The target is a DUF2283 domain-containing protein from an unclassified Planctomycetota bacterium, possibly just one domain of it. The site is formed mostly by strands and partly by the loops between them, and the binder is a 118-residue nanobody.

Target sequence: MDKTLKEIYELVSHFIKLPETKMWIDYDKEADVLYINFKRPQKATDSEMLDNGVLLRYKNDELVGITILEASKR

Starting nanobody: QVQLQESGGGLVQAGGSLRLSCAASAALSDIDLVGWYRQAPGKERAAAAAADWRGTTYAADSVKGRFTISRDNAKNTVYLQMNSLKPEDTAVYYCAAQMDDSPYFDYWGQGTQVTVSS

Predicted complex (target, then binder):
Amino acid sequence: MDKTLKEIYELVSHFIKLPETKMWIDYDKEADVLYINFKRPQKATDSEMLDNGVLLRYKNDELVGITILEASKR
Amino acid sequence: QVQLQESGGGLVQAGGSLRLSCAASAALSDIDLVGWYRQAPGKERAAAAAADWRGTTYAADSVKGRFTISRDNAKNTVYLQMNSLKPEDTAVYYCAAQMDDSPYFDYWGQGTQVTVSS
């Protein structure tokens, strides 16, 4: 089985449990940042960085994106 | 368009300190996350420290306790205070910004060289 397809298969059960039905996932390999976004265009009105380098981005009280620093170390 | 300009790099002896500056052309209140990255010759770019708009900070394990990020809203400037410098901290240091209207680090400075001699 192709390695890419195998990795995707392992994620399916987790993706369908999310309340969002659209998501954009972008990995910046040079900076090692993973972006998970649930809304575009995006205008965050608030954000909260966790002490582990994960930024939660909100529009009003709705989570619209997640920025994960040092993604390969997770 | 946001422009980021780093300054404050230079040559410093091991054990010394240096403060880097990142001047932004946009108000810091519009920046959700500012990050400092570094790239040593022949190595991949690596995160050093980051701060959100509230001033909550994150530091990579390799610099934790030695590097401190701060901001001055009046000057639209973010700082990286680097203490207890080691030769392995030698790198080009870049600042990067994730604006509140973008899901990505869209803006990167051109970098400033830090050289730590033994």
């Amino acid at each position: 089985m192709d390695k890419t397809l195998k990795e995707i298969y392992e994620l399916v059960s987790h993706f369908i449990k999310l309340p969002e039905t659209k998501m954009w996932i972008d990995y910046d390999k040079e900076a090692d940042v993973l972006y998970i976004n649930f809304k575009r265009p995006q205008k965050a009105t608030d954000s909260e960085m966790l002490d582990n380098g994960v930024l939660l981005r909100y529009k009003n009280d709705e989570l619209v994106g997640i920025t994960i620093l040092e993604a390969s170390k997770r | 368009q946001v422009q980021l300009q780093e300054s404050g790099g230079g040559l410093v002896q091991a054990g010394g300190s240096l403060r880097l500056s990142c001047a932004a052309s946009a108000a810091l209140s519009d920046i959700d996350l500012v990050g400092w990255y570094r790239q040593a010759p022949g190595k991949e770019r690596a995160a050093a420290a980051a701060a959100d708009w509230r001033g909550t900070t994150y530091a990579a394990d390799s610099v934790k306790g030695r590097f401190t990020i701060s901001r001055d809203n009046a000057k639209n400037t973010v700082y990286l205070q680097m203490n207890s410098l080691k030769p392995e901290d030698t790198a080009v240091y870049y600042c990067a910004a994730q604006m509140d209207d973008s899901p990505y680090f869209d803006y990167w400075g051109q970098g400033t060289q830090v050289t730590v001699s033994s």

Numbering is sequential along each chain and follows no antibody scheme. The target presents hydrophobic side chains (V33, M49, L55, L69) alongside charged ones (D26, E30, D46, R57, E70), and the nanobody meets them with all three CDRs and part of its framework. Every structure and outcome here is computed, not measured in an assay. Each step alters the best design so far, initially the starting nanobody, and is compared with it.

We begin in CDR3 with Q to Y at position 98. The glutamine lies against target R57 and hydrogen bonds to T67. This replacement is predicted to reduce affinity sharply. Tyrosine keeps both contacts and adds target Y35 and L55, so the contacts do not explain the loss, though a rigid ring may be hard to accommodate here.

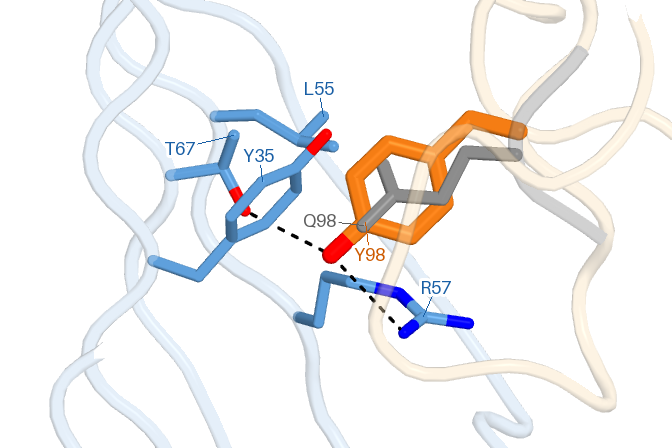
Q to Y at position 98 beside target Y35, L55, R57 and T67, with the old side chain gray, the new one orange and target residues blue. In every panel, a dashed line is a polar contact in that particular model; the text goes by what most predictions agree on, which may be fewer bonds.

Next is P to Y at position 103, where the CDR3 proline rests on target N37. In the prediction, the variant binds about as strongly as the best design so far. The tyrosine extends to target R40 and Q42 and hydrogen bonds to the Q42 backbone, but this extra polar surface apparently brings no net gain. Proline stays.

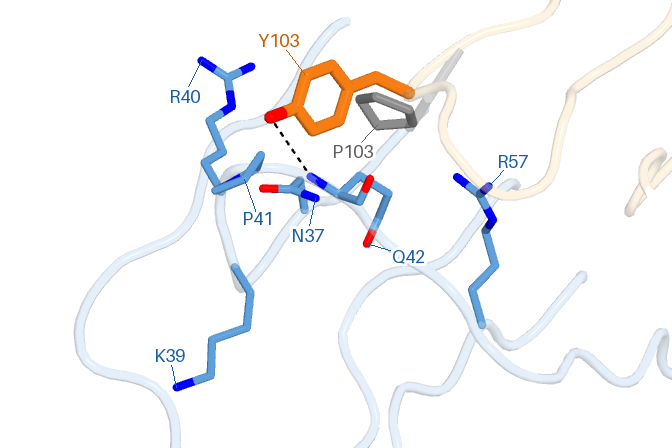
P to Y at position 103, with target N37, R40 and Q42.

In CDR1, L33 sits on a hydrophobic patch made by target M49, L55 and L69. L to F at position 33 weakens predicted binding. The ring keeps M49 and L55 but leaves L69, lying toward target S47, E48 and R57 instead. The patch probably cares about shape as well as hydrophobicity.

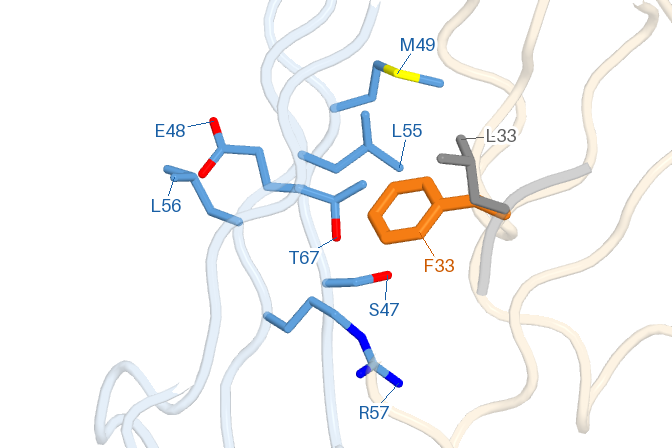
L to F at position 33, with target S47, E48, M49, L55 and R57.

S to G at position 102 alters a CDR3 residue whose backbone hydrogen bonds to target R57. It is predicted to preserve affinity. Glycine makes the same bond, which needs no side chain, and the replacement is not carried forward.

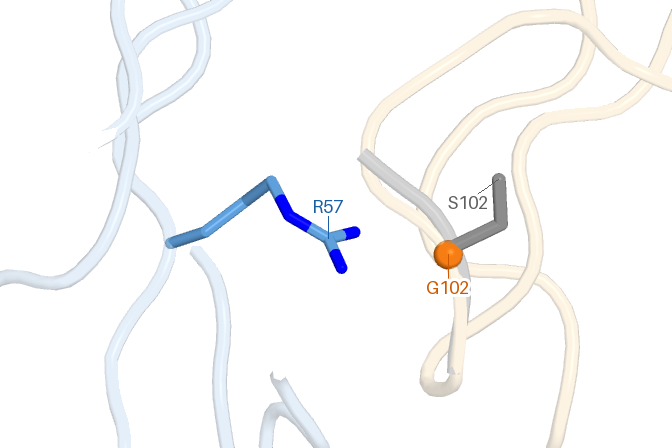
S to G at position 102, with target R57.

Its neighbor D101 only grazes target Q42, K43 and R57. With D to S at position 101, computed binding is about as strong as before. Serine is just as peripheral, suggesting that the charge contributes little despite the basic residues nearby. The aspartate is kept.

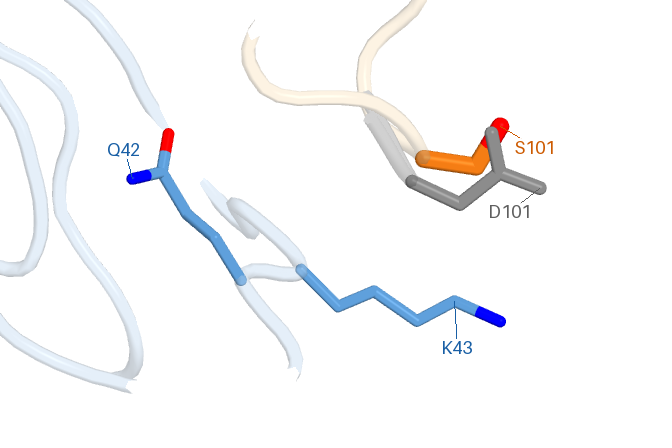
D to S at position 101, with target Q42 and K43.

L to R at position 33 returns to the leucine on target M49, L55 and L69. Predicted binding weakens greatly. The complex cannot be placed with confidence, so the arginine's contacts are uncertain, but a long, charged side chain is plausibly a poor partner for this nonpolar patch.

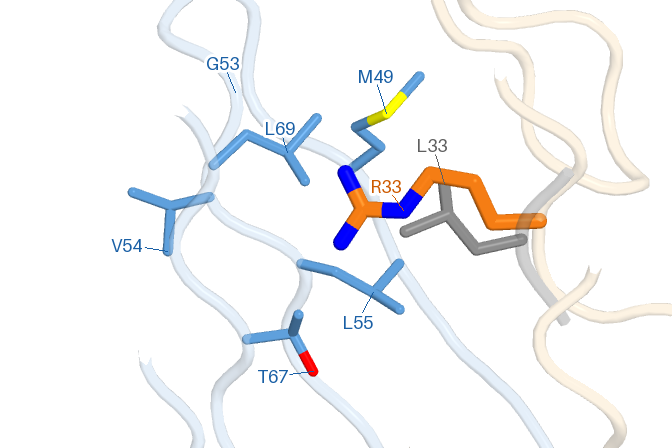
L to R at position 33, with target M49, L55, T67 and L69.

In CDR2, Y58 spreads across target M49, N52, G53, L69 and E70, and hydrogen bonds to E70. Y to D at position 58 is predicted to lower affinity. Aspartate covers only M49 and G53, and puts a negative charge near E70. Both the lost surface and the repulsion could contribute.

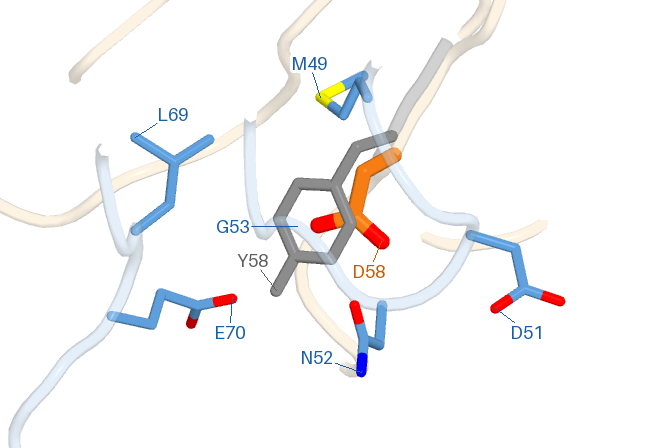
Y to D at position 58, with target M49, N52, G53, L69 and E70.

D to Y at position 52 changes a CDR2 residue that lies against target M49 and hydrogen bonds to its backbone. The variant is expected to bind far less strongly. Tyrosine finds no stable contact, and the nanobody also loses the salt bridge from its R45 to target E30 and the bond from its R54 to the target S47 backbone. The ring seems to unsettle the fit well beyond its own position.

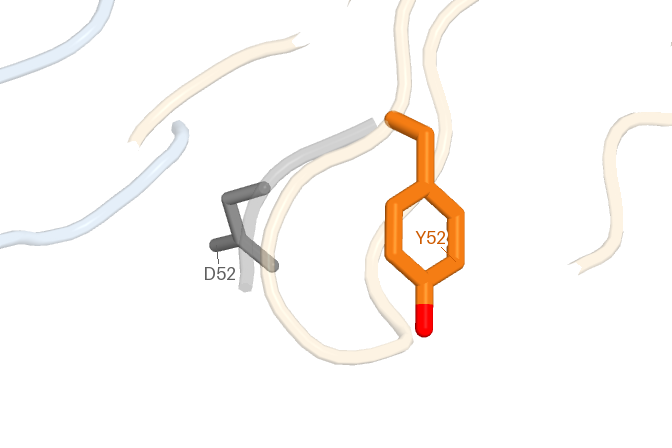
D to Y at position 52, with the old binder laid onto the new pose and no target residue near enough to draw.

Y to N at position 58 revisits the tyrosine that spans target M49, N52, G53, L69 and E70. It weakens computed binding. Asparagine touches M49 and G53 and hydrogen bonds to the target D51 backbone. Since a neutral residue also loses ground, the missing ring and its bond to E70 explain both replacements better than repulsion alone.

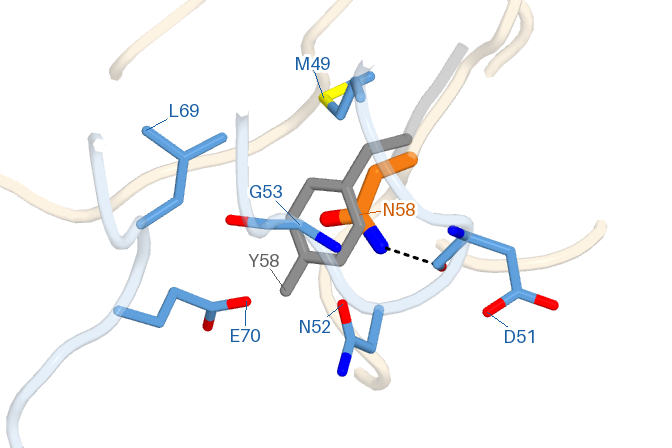
Y to N at position 58, with target M49, D51, G53, L69 and E70.

Y to F at position 104 removes the hydroxyl from a CDR3 ring that rests on target D26 and Y35 and hydrogen bonds to D26. Affinity is predicted to hold. Phenylalanine keeps the packing without the bond, so the hydroxyl looks dispensable. With nothing gained, tyrosine remains.

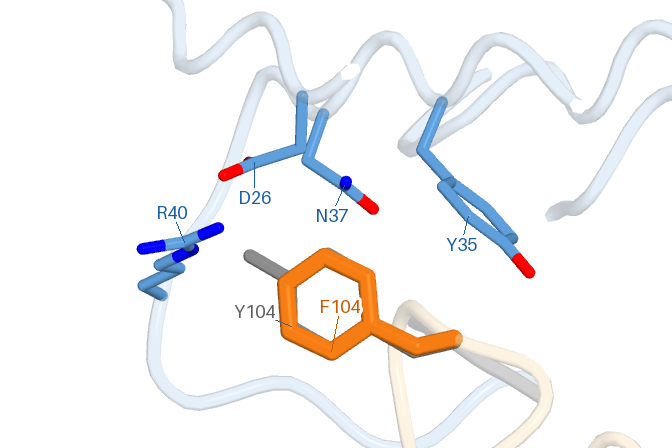
Y to F at position 104, with target D26, Y35, N37 and R40.

The following step pairs R to F at position 54 with T to S at position 57, both in CDR2. The arginine forms a salt bridge with target D46 and bonds to the S47 backbone, while the threonine only brushes M49. The variant is modelled as binding about as strongly as the best design so far.

Phenylalanine lies along target A44, T45 and D46, and serine stays marginal. The pose shifts: nanobody L33 leaves its patch, while nanobody D52 and T56 gain hydrogen bonds to target S47. Gains may offset losses, but the two replacements cannot be judged separately, and neither is kept.

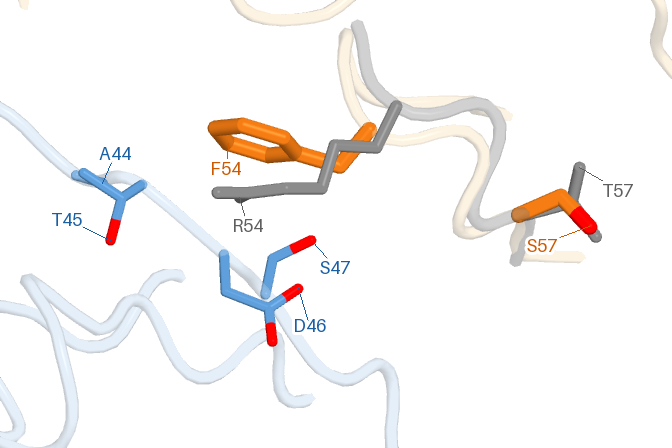
R to F at position 54 and T to S at position 57, with target A44, T45, D46 and S47 and the old binder laid onto the new pose.

D to W at position 52 again replaces the aspartate bonded to the target M49 backbone. Predicted binding weakens. Tryptophan contacts target S47, E48, M49 and L55 and hydrogen bonds to S47, but the M49 backbone bond goes, as does that between nanobody R54 and the target S47 backbone. With tyrosine also unfavorable, this position seems short of room for an aromatic ring.

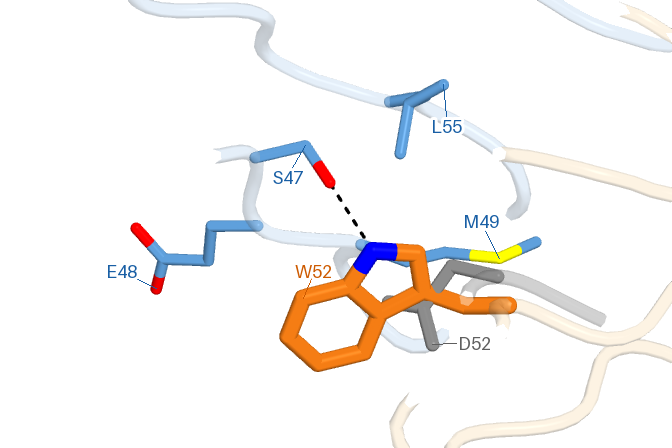
D to W at position 52, with target S47, E48, M49 and L55.

L to E at position 33 puts an acid in place of the leucine on target M49, L55 and L69. It is predicted to reduce affinity severely. Glutamate reaches the same three residues, but probably at the cost of burying a carboxylate against nonpolar groups. The nanobody framework also loses contact with target A31 and E70. Either charge is thus more costly here than a bulkier hydrophobe.

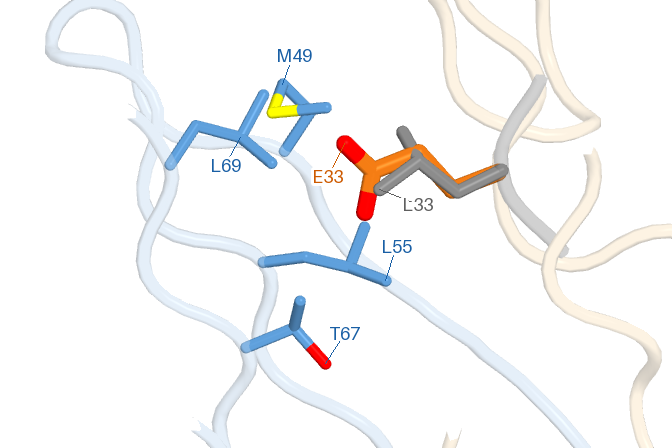
L to E at position 33, with target M49, L55, T67 and L69.

Next door in CDR1, D32 forms a salt bridge with target R57, and this step makes D to A at position 32. The variant is predicted to bind more strongly and becomes the best design so far. Alanine makes only glancing contact with target S47, L55 and R57. Nanobody P103 picks up target Q42, while nanobody D100 stops packing against K43. These contacts do not readily explain the gain; perhaps the salt bridge never repaid the cost of stripping water from the aspartate.

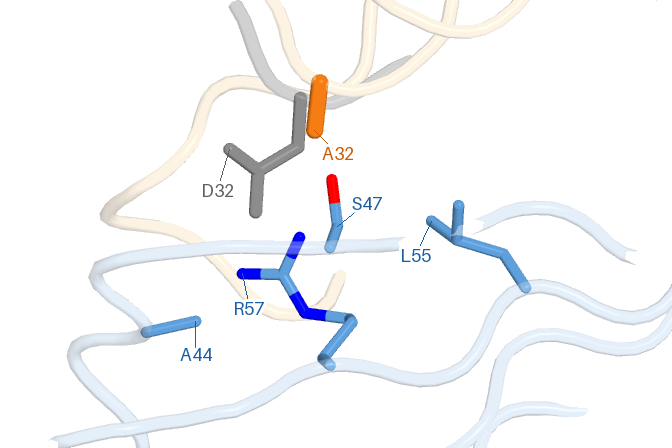
D to A at position 32, with target A44, S47, L55 and R57.

With A32 in place comes F to R at position 105. This CDR3 ring packs against target V33 and L69, and its backbone hydrogen bonds to Y35. Computed binding weakens drastically. Arginine barely reaches Y35, and nanobody M99 and S102 lose their backbone bonds to target R57. The phenylalanine probably serves as a hydrophobic anchor that holds the loop in position.

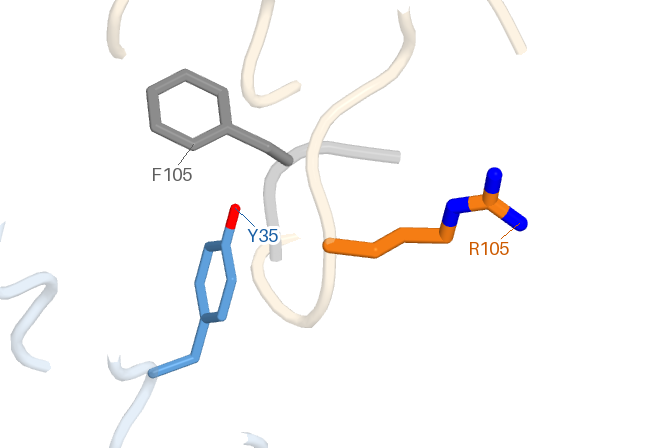
F to R at position 105, with target Y35 and the old binder laid onto the new pose.

D to N at position 52 swaps the acid lying against target M49, and bonded to its backbone, for an amide. This is predicted to enhance affinity, and it is carried forward. Asparagine stays against M49 but now hydrogen bonds to both the side chain and backbone of target S47. Nanobody Q98 gains a bond to target R57, although nanobody W53 and R54 lose theirs to the S47 backbone and L33 slips off target L69. The amide likely suits the spot because it stays compact, unlike the two aromatics, while shedding the charge and offering a hydrogen bond donor.

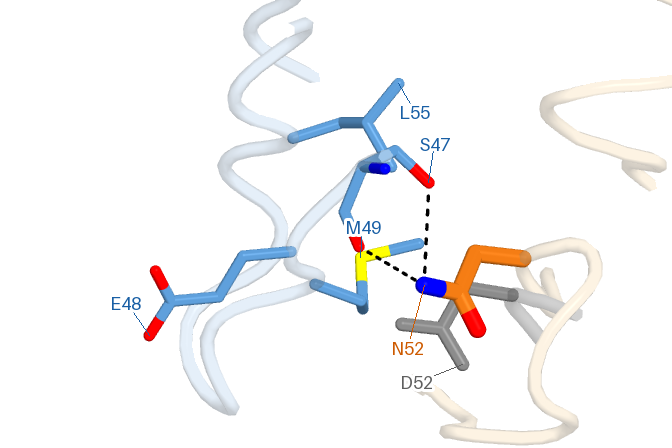
D to N at position 52, with target S47, E48, M49 and L55.

In the design carrying A32 and N52, P to V at position 103 replaces a proline that now touches target N37 and Q42. The variant is expected to bind less strongly. Valine keeps both contacts and adds target Y35, but the bond from nanobody Q98 to target R57 disappears. Tyrosine was tolerated here in the starting design, so proline is not uniquely suitable; valine's branching next to the backbone may disturb the loop.

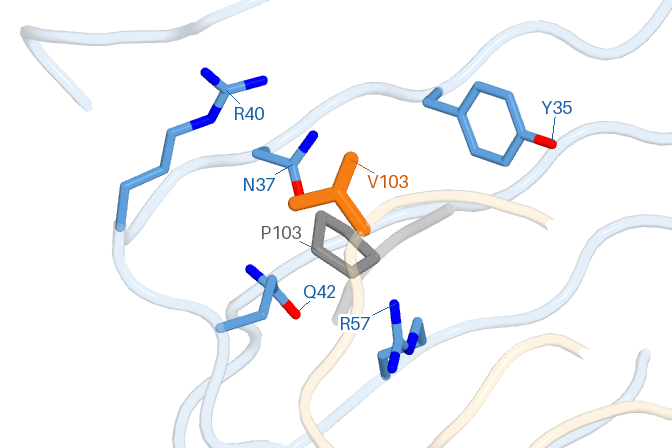
P to V at position 103, with target Y35, N37, Q42 and R57.

W to S at position 53 comes together with D to F at position 100. By now the CDR2 tryptophan packs against and hydrogen bonds to target D46, while the CDR3 aspartate uses its backbone to bond to target R57 and the A44 backbone. The pair strengthens predicted binding and is kept.

Serine has only a slight contact with target S47. Phenylalanine retains both backbone bonds and lies along target A44, T45 and D46. One reading is that a ring from CDR3 takes over surface vacated by CDR2 while an acid is removed from near D46, but neither replacement is tested alone.

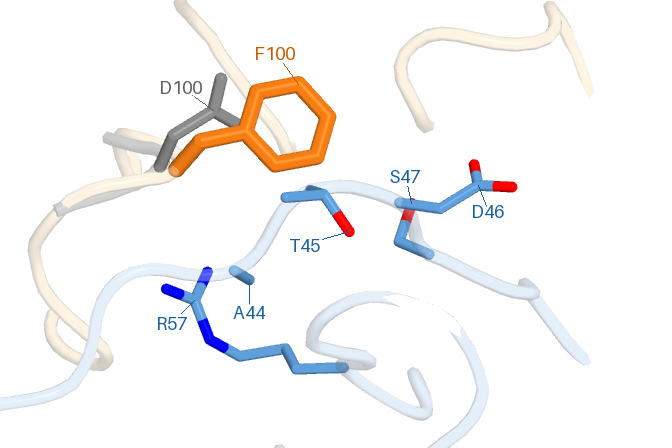
D to F at position 100, with target A44, T45, D46, S47 and R57.

That step gives the best design overall, which differs from the start by A32, N52, S53 and F100. It is predicted to bind far more strongly than the starting nanobody, and its interface is modelled with confidence.

Final nanobody: QVQLQESGGGLVQAGGSLRLSCAASAALSDIALVGWYRQAPGKERAAAAAANSRGTTYAADSVKGRFTISRDNAKNTVYLQMNSLKPEDTAVYYCAAQMFDSPYFDYWGQGTQVTVSS

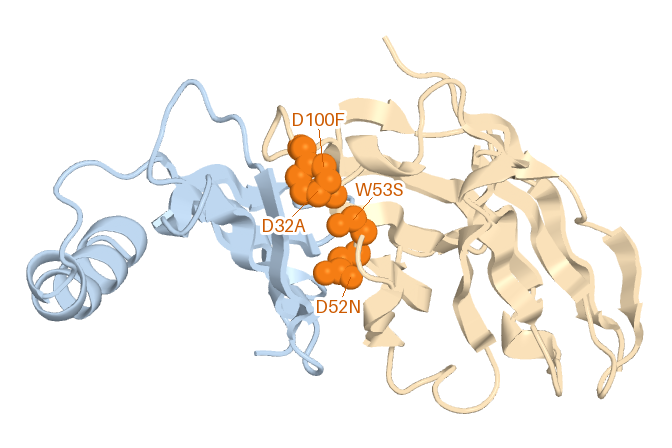
The final complex, with the target pale blue, the binder pale orange and the side chains that differ from the start as orange spheres.

For this target, the predictions favor well-fitted hydrophobic side chains on its nonpolar surface: leucine at nanobody position 33 against target M49 and L55, phenylalanine at 105 against V33 and L69, and tyrosine at 58 reaching from M49 to E70. They prefer glutamine at 98 beside target R57 and T67, a compact neutral amide at 52 beside S47, and alanine over aspartate at 32. Serine at 53 and phenylalanine at 100 are favored as a pair.

The CDR3 backbone at 99, 100 and 102 holds target R57, and the framework contacts with target E30, A31 and E70 persist in the final model, though their importance is untested. The side chains at 101 and 102 and the hydroxyl at 104 appear to matter little. The predictions argue against either charge or a phenyl ring at 33, arginine at 105, aromatic bulk at 52 or 98, small polar residues at 58 and valine at 103. Throughout, fit and matching chemistry are better guides to predicted affinity than simply touching more of the target.